# Mutating a minibinder against a bacterial DUF5615 protein

The starting design is an 87-residue minibinder that pairs its second strand with a strand of the target, a bacterial DUF5615 domain-containing protein. All structures and outcomes here are computed predictions, untested by experiment.

Target sequence: MKFLADMGVSQTVVKTLRDNDYDALHLREQGLQRLAGPLIVEKAIEENRIILTFDLDFADLLAIGSLSLPSVIIFRLQKTNPAFVSARLLSVIEECEQALNRGAIIIIDDSRCRLRRLPLNG

Starting binder: MEEEVRRILRELVREKLREEGIEVSEEEFREYVERLVEKAKRPKALGLEEGEGVLTLPIELDGEGNFLFIDIPEKYREIFEKYARSQ

This is the structural model for those sequences.
Amino acid sequence: MKFLADMGVSQTVVKTLRDNDYDALHLREQGLQRLAGPLIVEKAIEENRIILTFDLDFADLLAIGSLSLPSVIIFRLQKTNPAFVSARLLSVIEECEQALNRGAIIIIDDSRCRLRRLPLNG
Amino acid sequence: MEEEVRRILRELVREKLREEGIEVSEEEFREYVERLVEKAKRPKALGLEEGEGVLTLPIELDGEGNFLFIDIPEKYREIFEKYARSQ
Repeated sequence: MKFLADMGVSQTVVKTLRDNDYDALHLREQGLQRLAGPLIVEKAIEENRIILTFDLDFADLLAIGSLSLPSVIIFRLQKTNPAFVSARLLSVIEECEQALNRGAIIIIDDSRCRLRRLPLNG
Repeated sequence: MEEEVRRILRELVREKLREEGIEVSEEEFREYVERLVEKAKRPKALGLEEGEGVLTLPIELDGEGNFLFIDIPEKYREIFEKYARSQ
């Protein structure tokens, strides 16, 4: 699995993914600090990457276009320290690998993981 | 060792279900606890291999990828680490 973290996600989370042998990129590392959401979606599709973000607007972007990819993981956590975010992320990757490879939106909050398969069409 | 893990997991699962407002039968509750006892046998399922130190287990709510997180309080970390490594 390959990942693309937007500016809202700590680079420490990206490092943790790399330490667990995942191919992960951060927008800051690519000089794309100002890349707009629709262009982030295009980049993720082209590079076959799962988007990591705290921004719920990605769900609307995928719904409007009726997109089947990319998969998006949206964090809705009150605890945002990198260790906690990383633990939630790795747990979700372990439990949801097949859905993430096929196209899904996953919302992670403090207590639960919620998954919708793409395309949303509703 | 396993009995102590099971006792702790019963406590954690009941509290999580109460917090989330989820009502289940005693049979369903026992099934959740037993599935977590089995998952806790594996270091990867607990997150022991990630190096971040937060131990967590999933309660699958359905076959559709929805689940709850059970975080293991730090005071129980050693018990769960020993359980997983003894398997």

Binder F67 and F69 form backbone hydrogen bonds with target C113 and S111. From the binder's first helix, K16 and E20 reach the same stretch, while binder K39, K44 and P58 meet a target helix bearing E94 and E95. Each variant is made from, and compared with, the best design so far, called the template.

## 1. P58R

P58, in the binder's first strand, rests against target E95. Carrying P58R, the binder is predicted to bind less well than the template.

The arginine hydrogen-bonds to target S91 and forms salt bridges with E94 and E95. However, binder K39 loses its bridge to target E95, and binder F69 loses contact with target V92. The new pairings may cost more than they return.

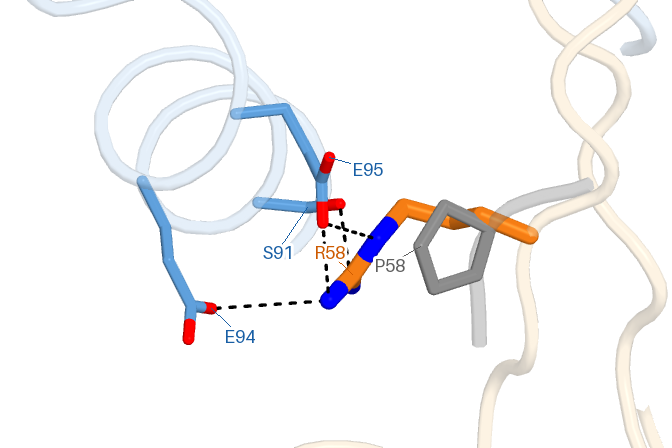
P58R beside target S91, E94 and E95, with the old side chain gray, the new one orange and target residues blue. These views use one predicted model apiece and draw its polar contacts as dashes; the text counts only contacts that most of the models share.

## 2. P58V

The same proline against target E95 now becomes valine. The predicted outcome is a gain of affinity, and this variant becomes the template.

V58 lies against target S91 and E95. Binder E20 and I22 gain contacts with target R112, although the binder's second strand gives up a few. Valine probably helps because it is compact, nonpolar and better suited to a strand than proline.

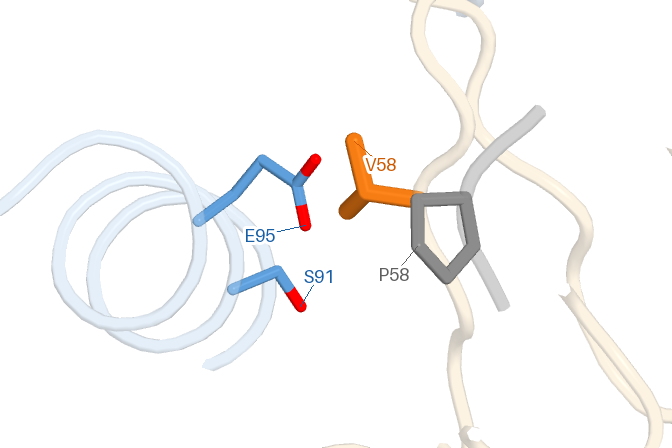
P58V beside target S91 and E95.

## 3. E15K, N66Q and D71E

In the binder's first helix, E15 has no lasting target contact. In its second strand, N66 hydrogen-bonds to target R114 and D71 pairs with target R88. Predicted affinity for the target worsens greatly.

Q66 redirects the hydrogen bond to target R112, which loses contacts with binder E20 and I22. Binder E71 keeps the salt bridge, and K15 finds no partner. Disruption around target R112 is plausible, but no single mutation can be blamed.

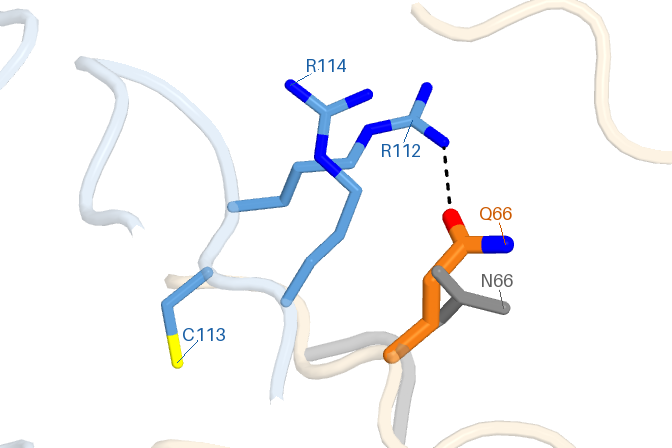
N66Q beside target R112, C113 and R114.

## 4. K39Y, R42Y and V58H

Binder K39 (second helix) and R42 (loop) form salt bridges with target E95 and E94, respectively, while V58 touches target S91 and E95. All told, this variant is expected to bind more weakly.

Neither tyrosine holds a contact, and the binder shifts position, although H58 adds a hydrogen bond to target S91. Removing positive charges beside an acidic patch may contribute, as may the bulkier histidine.

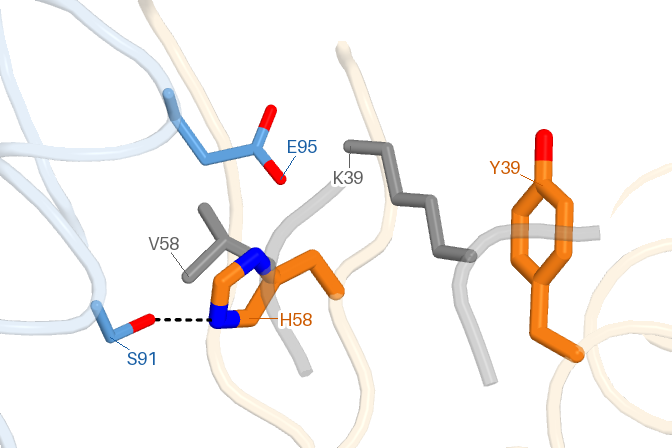
V58H and K39Y with target S91 and E95.

## 5. K44R

Binder loop residue K44 leans on target E94. K44R is predicted to be roughly neutral for binding, so the template keeps lysine.

The arginine forms a salt bridge with target E94 and a hydrogen bond with Y22. Such polar contacts may do little more than replace interactions with water.

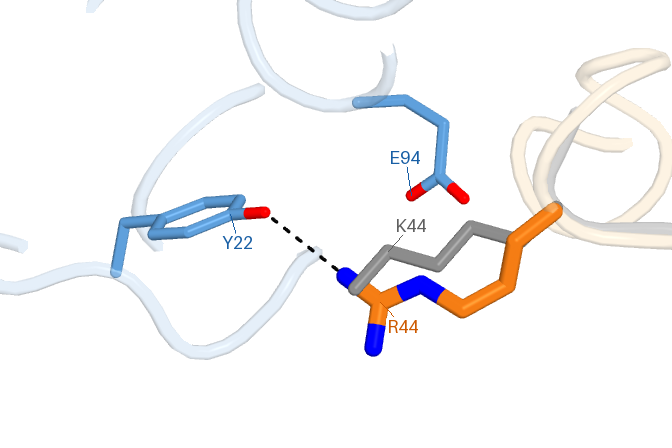
K44R beside target Y22 and E94.

## 6. E20W, E64F and F69S

Binder E20 bonds to target S111 and R112, and loop residue E64 grazes target R114 and L115. Binder F69 nestles among target R88, V92, I108 and S111 through C113. The predicted effect on affinity is severely detrimental.

The binder can no longer be placed reliably. Replacing the well-surrounded phenyl ring with small, polar serine is a likely cause, though the other mutations could contribute.

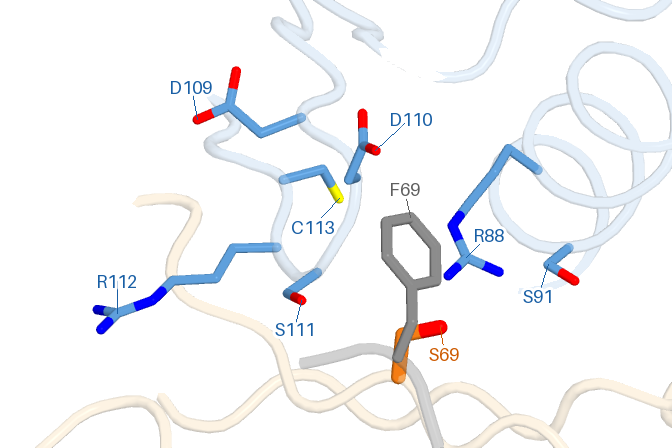
F69S, laid onto the template's pose, with target R88, S91 and D109 through C113.

## 7. E64N, N66R and F69Y

Binder E64 lightly touches target R114 and L115, N66 bonds to target R114, and F69 sits against target V92, I108 and their neighbors. Carrying these mutations, the binder is heavily impaired in predicted binding.

No dependable pose emerges. Tyrosine's hydroxyl may fit poorly in the ring's site, or binder R66 may repel the target's arginines; this variant cannot separate the two.

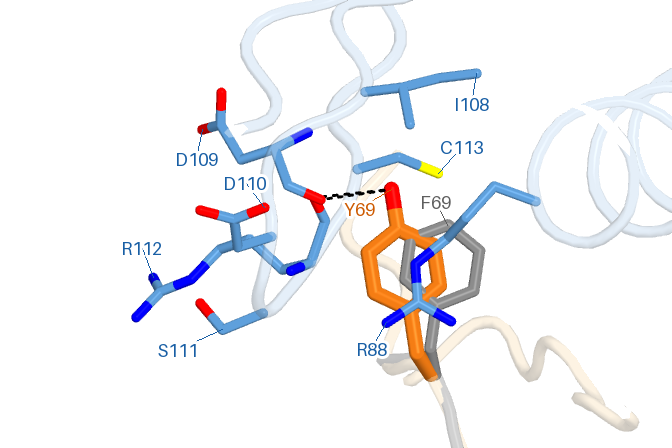
F69Y with target R88 and I108 through C113.

## 8. E20R

Binder E20 hydrogen-bonds to target S111 and holds target R112 through a salt bridge, packing and a backbone hydrogen bond. The predicted outcome of E20R is a large loss of affinity.

Those contacts give way to two neighboring positive charges, and binder K16 and I22 lose contacts too. Repulsion from target R112 is the likely explanation.

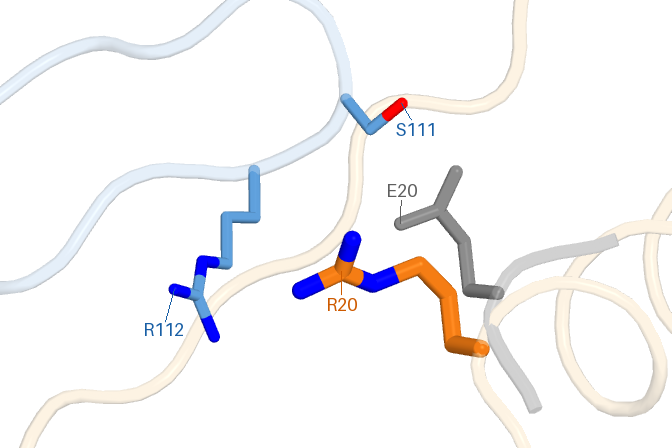
E20R beside target S111 and R112.

## 9. T56V

T56, in the binder's first strand, hydrogen-bonds to target R88. With T56V, modelled affinity improves, and the mutation joins P58V in the template.

V56 settles against target A87, and binder V54 now meets target A83 and A87. Swapping a hydroxyl for a methyl group preserves the side chain's shape and probably suits this alanine-bearing helix face better.

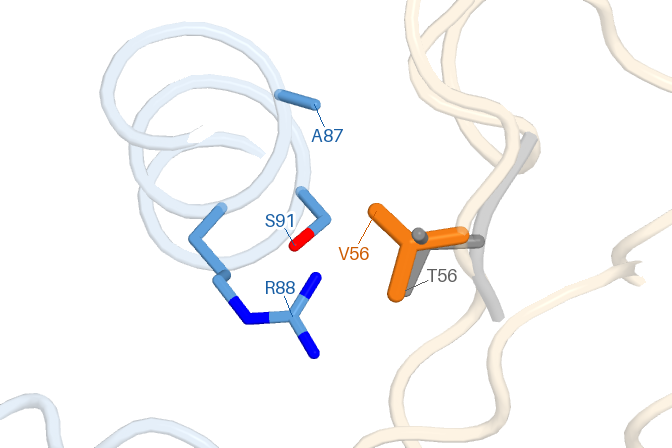
T56V beside target A87, R88 and S91.

## 10. K44R

In the new template, binder K44 only brushes target E94. All told, the K44R variant is predicted to bind about as well, and it is not kept.

R44 hydrogen-bonds to target N20 and Y22 and forms a salt bridge with E94. Again, added polar contacts are a poor guide to the outcome.

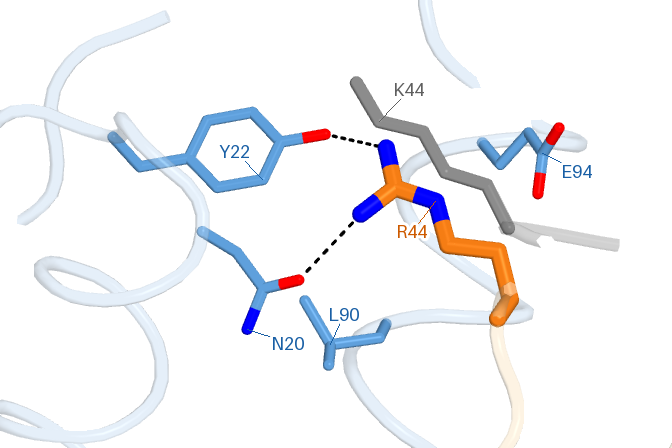
K44R with target N20, Y22, L90 and E94.

## 11. E20K

Binder E20, still bonded to target S111 and R112, becomes lysine. E20K is computed to be unfavorable for binding.

K20 retains a hydrogen bond to target S111 but loses R112. As with arginine, charge reversal probably does the harm; the surviving bond may explain why the setback is smaller.

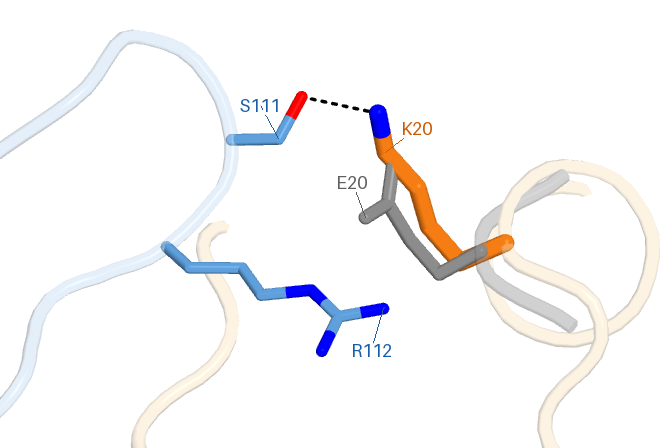
E20K beside target S111 and R112.

## 12. E20H, I22W and E52M

Binder E20 and loop residue I22 both engage target R112, whereas binder E52, in another loop, has no stable partner. The expected effect on affinity is strongly detrimental.

H20 touches target R112 without the salt bridge or hydrogen bonds, W22 hardly reaches it, and M52 skims target A83. A loosened hold on the arginine is a likely factor, consistent with the single mutations of binder E20.

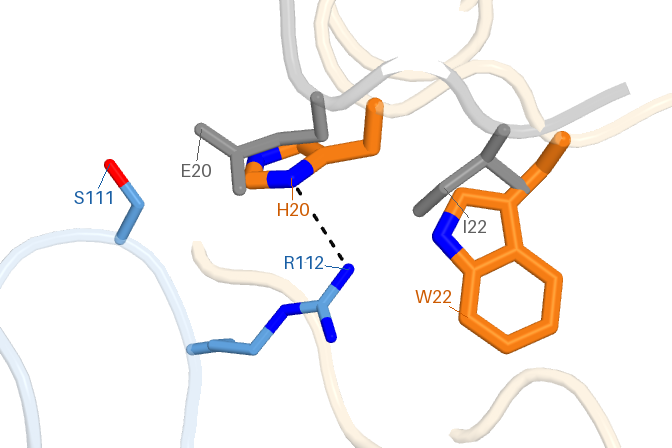
E20H and I22W with target S111 and R112.

## 13. I22T, G47W and V58N

Binder I22 contacts target R112, loop residue G47 grazes target A87, and V58 rests on target S91 and E95. Carrying these mutations, the binder falls far below the template in predicted binding.

T22 and W47 make no lasting contact, while N58 hydrogen-bonds to the backbone of target S91. Binder V54 leaves the target's alanines, though binder L46 and L48 gain contacts. Making two nonpolar contact residues polar may be costly, but the tryptophan could also matter.

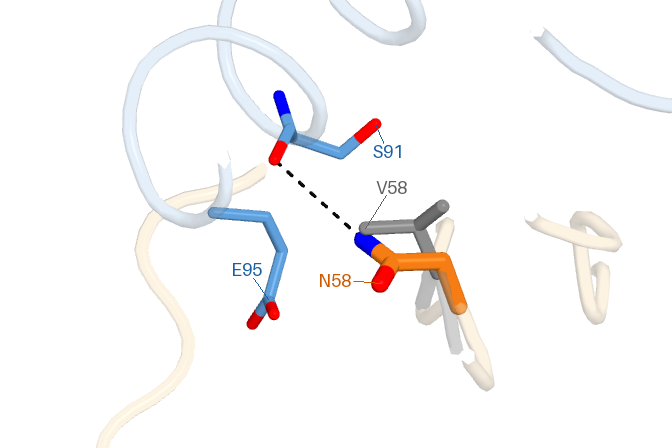
V58N beside target S91 and E95.

## 14. F67Y

Binder F67 lies against target E95, C96 and C113. The predicted outcome of F67Y is essentially no change in affinity, and phenylalanine stays.

Tyrosine preserves the same contacts, including the backbone bond to target C113. This site apparently has room for a hydroxyl but gains nothing from it.

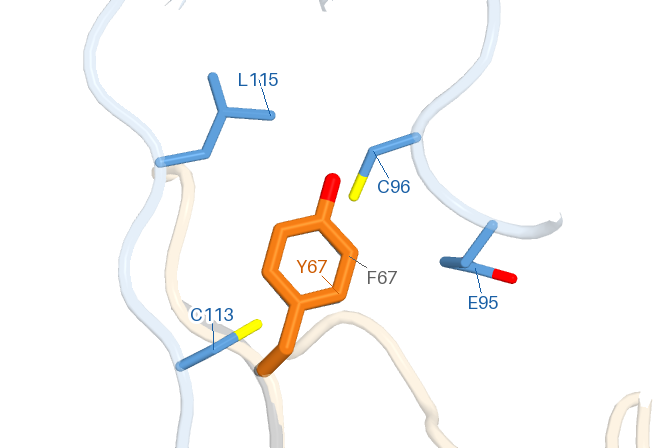
F67Y with target E95, C96, C113 and L115.

## 15. K39A, K44R and E49V

Binder K39 forms a salt bridge with target E95, K44 brushes target E94, and loop residue E49 touches target T16. Predicted affinity improves, and all three mutations enter the template.

A39 scarcely reaches target E95, but binder R42 takes over the bridge. R44 hydrogen-bonds to target Y22 and the N20 backbone, while the backbones of binder R44 and A45 bond to target S91. V49 still touches target T16. The loop seems to seat more closely. Since K44R alone is neutral, the gain appears to need at least one accompanying mutation.

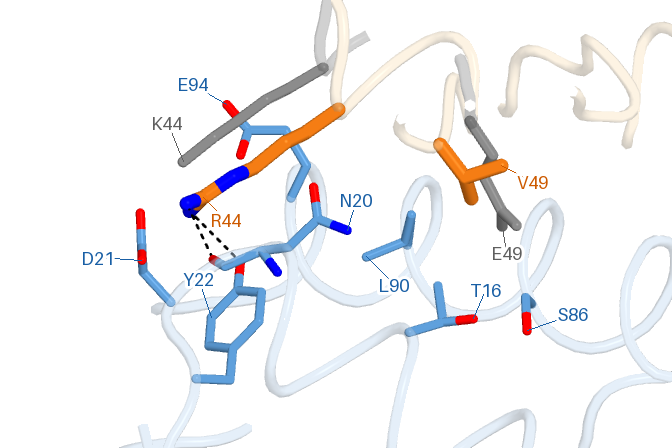
K44R and E49V with target residues including T16, N20, Y22 and E94.

## 16. K16T, G65L and F69Q

Binder K16 hydrogen-bonds to target S111, loop residue G65 pairs its backbone with target L115, and F69 occupies the site by target V92 and I108. All told, this variant is predicted to bind far more weakly.

Its placement is too uncertain to read contacts. Losing the ring is again a suspect, and leucine may also strain a loop that glycine accommodates.

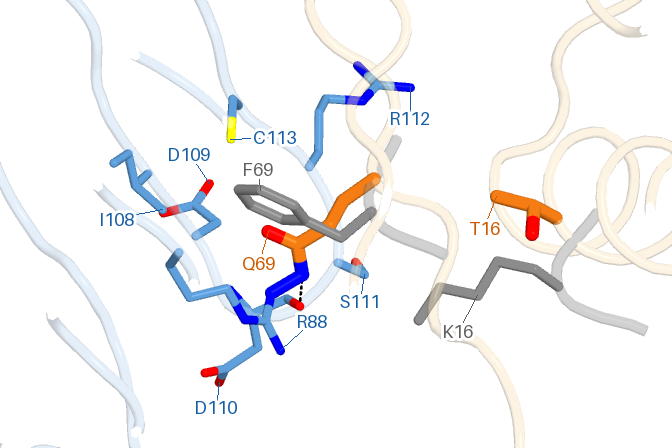
F69Q and K16T with target R88 and I108 through C113.

## 17. F69D

Binder F69, surrounded by target R88, V92, I108 and S111 through C113, now changes alone. F69D is predicted to be highly unfavorable for binding.

This one mutation leaves the binder without a reliable pose. Aspartate probably cannot replace the ring's nonpolar packing, even with target arginines nearby.

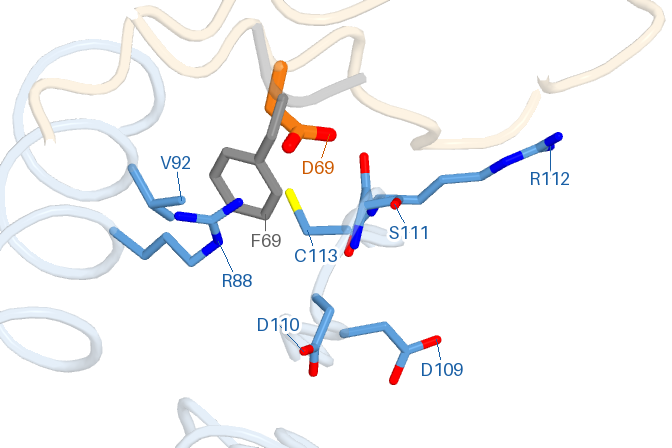
F69D, laid onto the template's pose, with target R88, V92 and D109 through C113.

## What this target wants from a binder

The best design is variant 15, carrying K39A, K44R, E49V, T56V and P58V. It is predicted to bind far better than the starting design, with a confidently modelled interface.

Final binder: MEEEVRRILRELVREKLREEGIEVSEEEFREYVERLVEAAKRPRALGLVEGEGVLVLVIELDGEGNFLFIDIPEKYREIFEKYARSQ

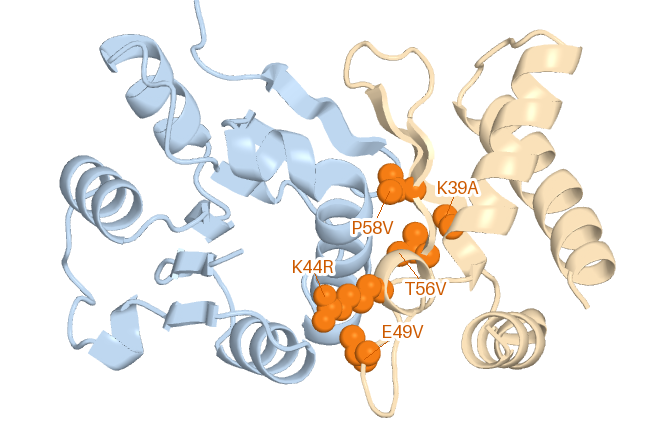
The final complex, with the target pale blue, the binder pale orange and side chains that differ from the start as orange spheres.

The predictions favor backbone pairing of binder G65, F67 and F69 with target L115, C113 and S111. Binder position 69 appears to need phenylalanine: every variant replacing it loses a reliable pose, although only aspartate is tested alone. Position 67 accepts phenylalanine or tyrosine. Target R112 is best met by acidic binder E20, with nonpolar I22 alongside.

Against the target helix, the predictions favor small nonpolar valines at binder positions 56 and 58. The best design also meets target E94 and E95 with a basic loop containing R42 and R44, the latter adopted only together with A39 and V49.

They argue against positive charge at binder position 20, bulky or polar residues at 58, and small polar residues at 69. An added hydrogen bond or salt bridge is not enough by itself to raise predicted affinity, so weigh each against the contacts it displaces.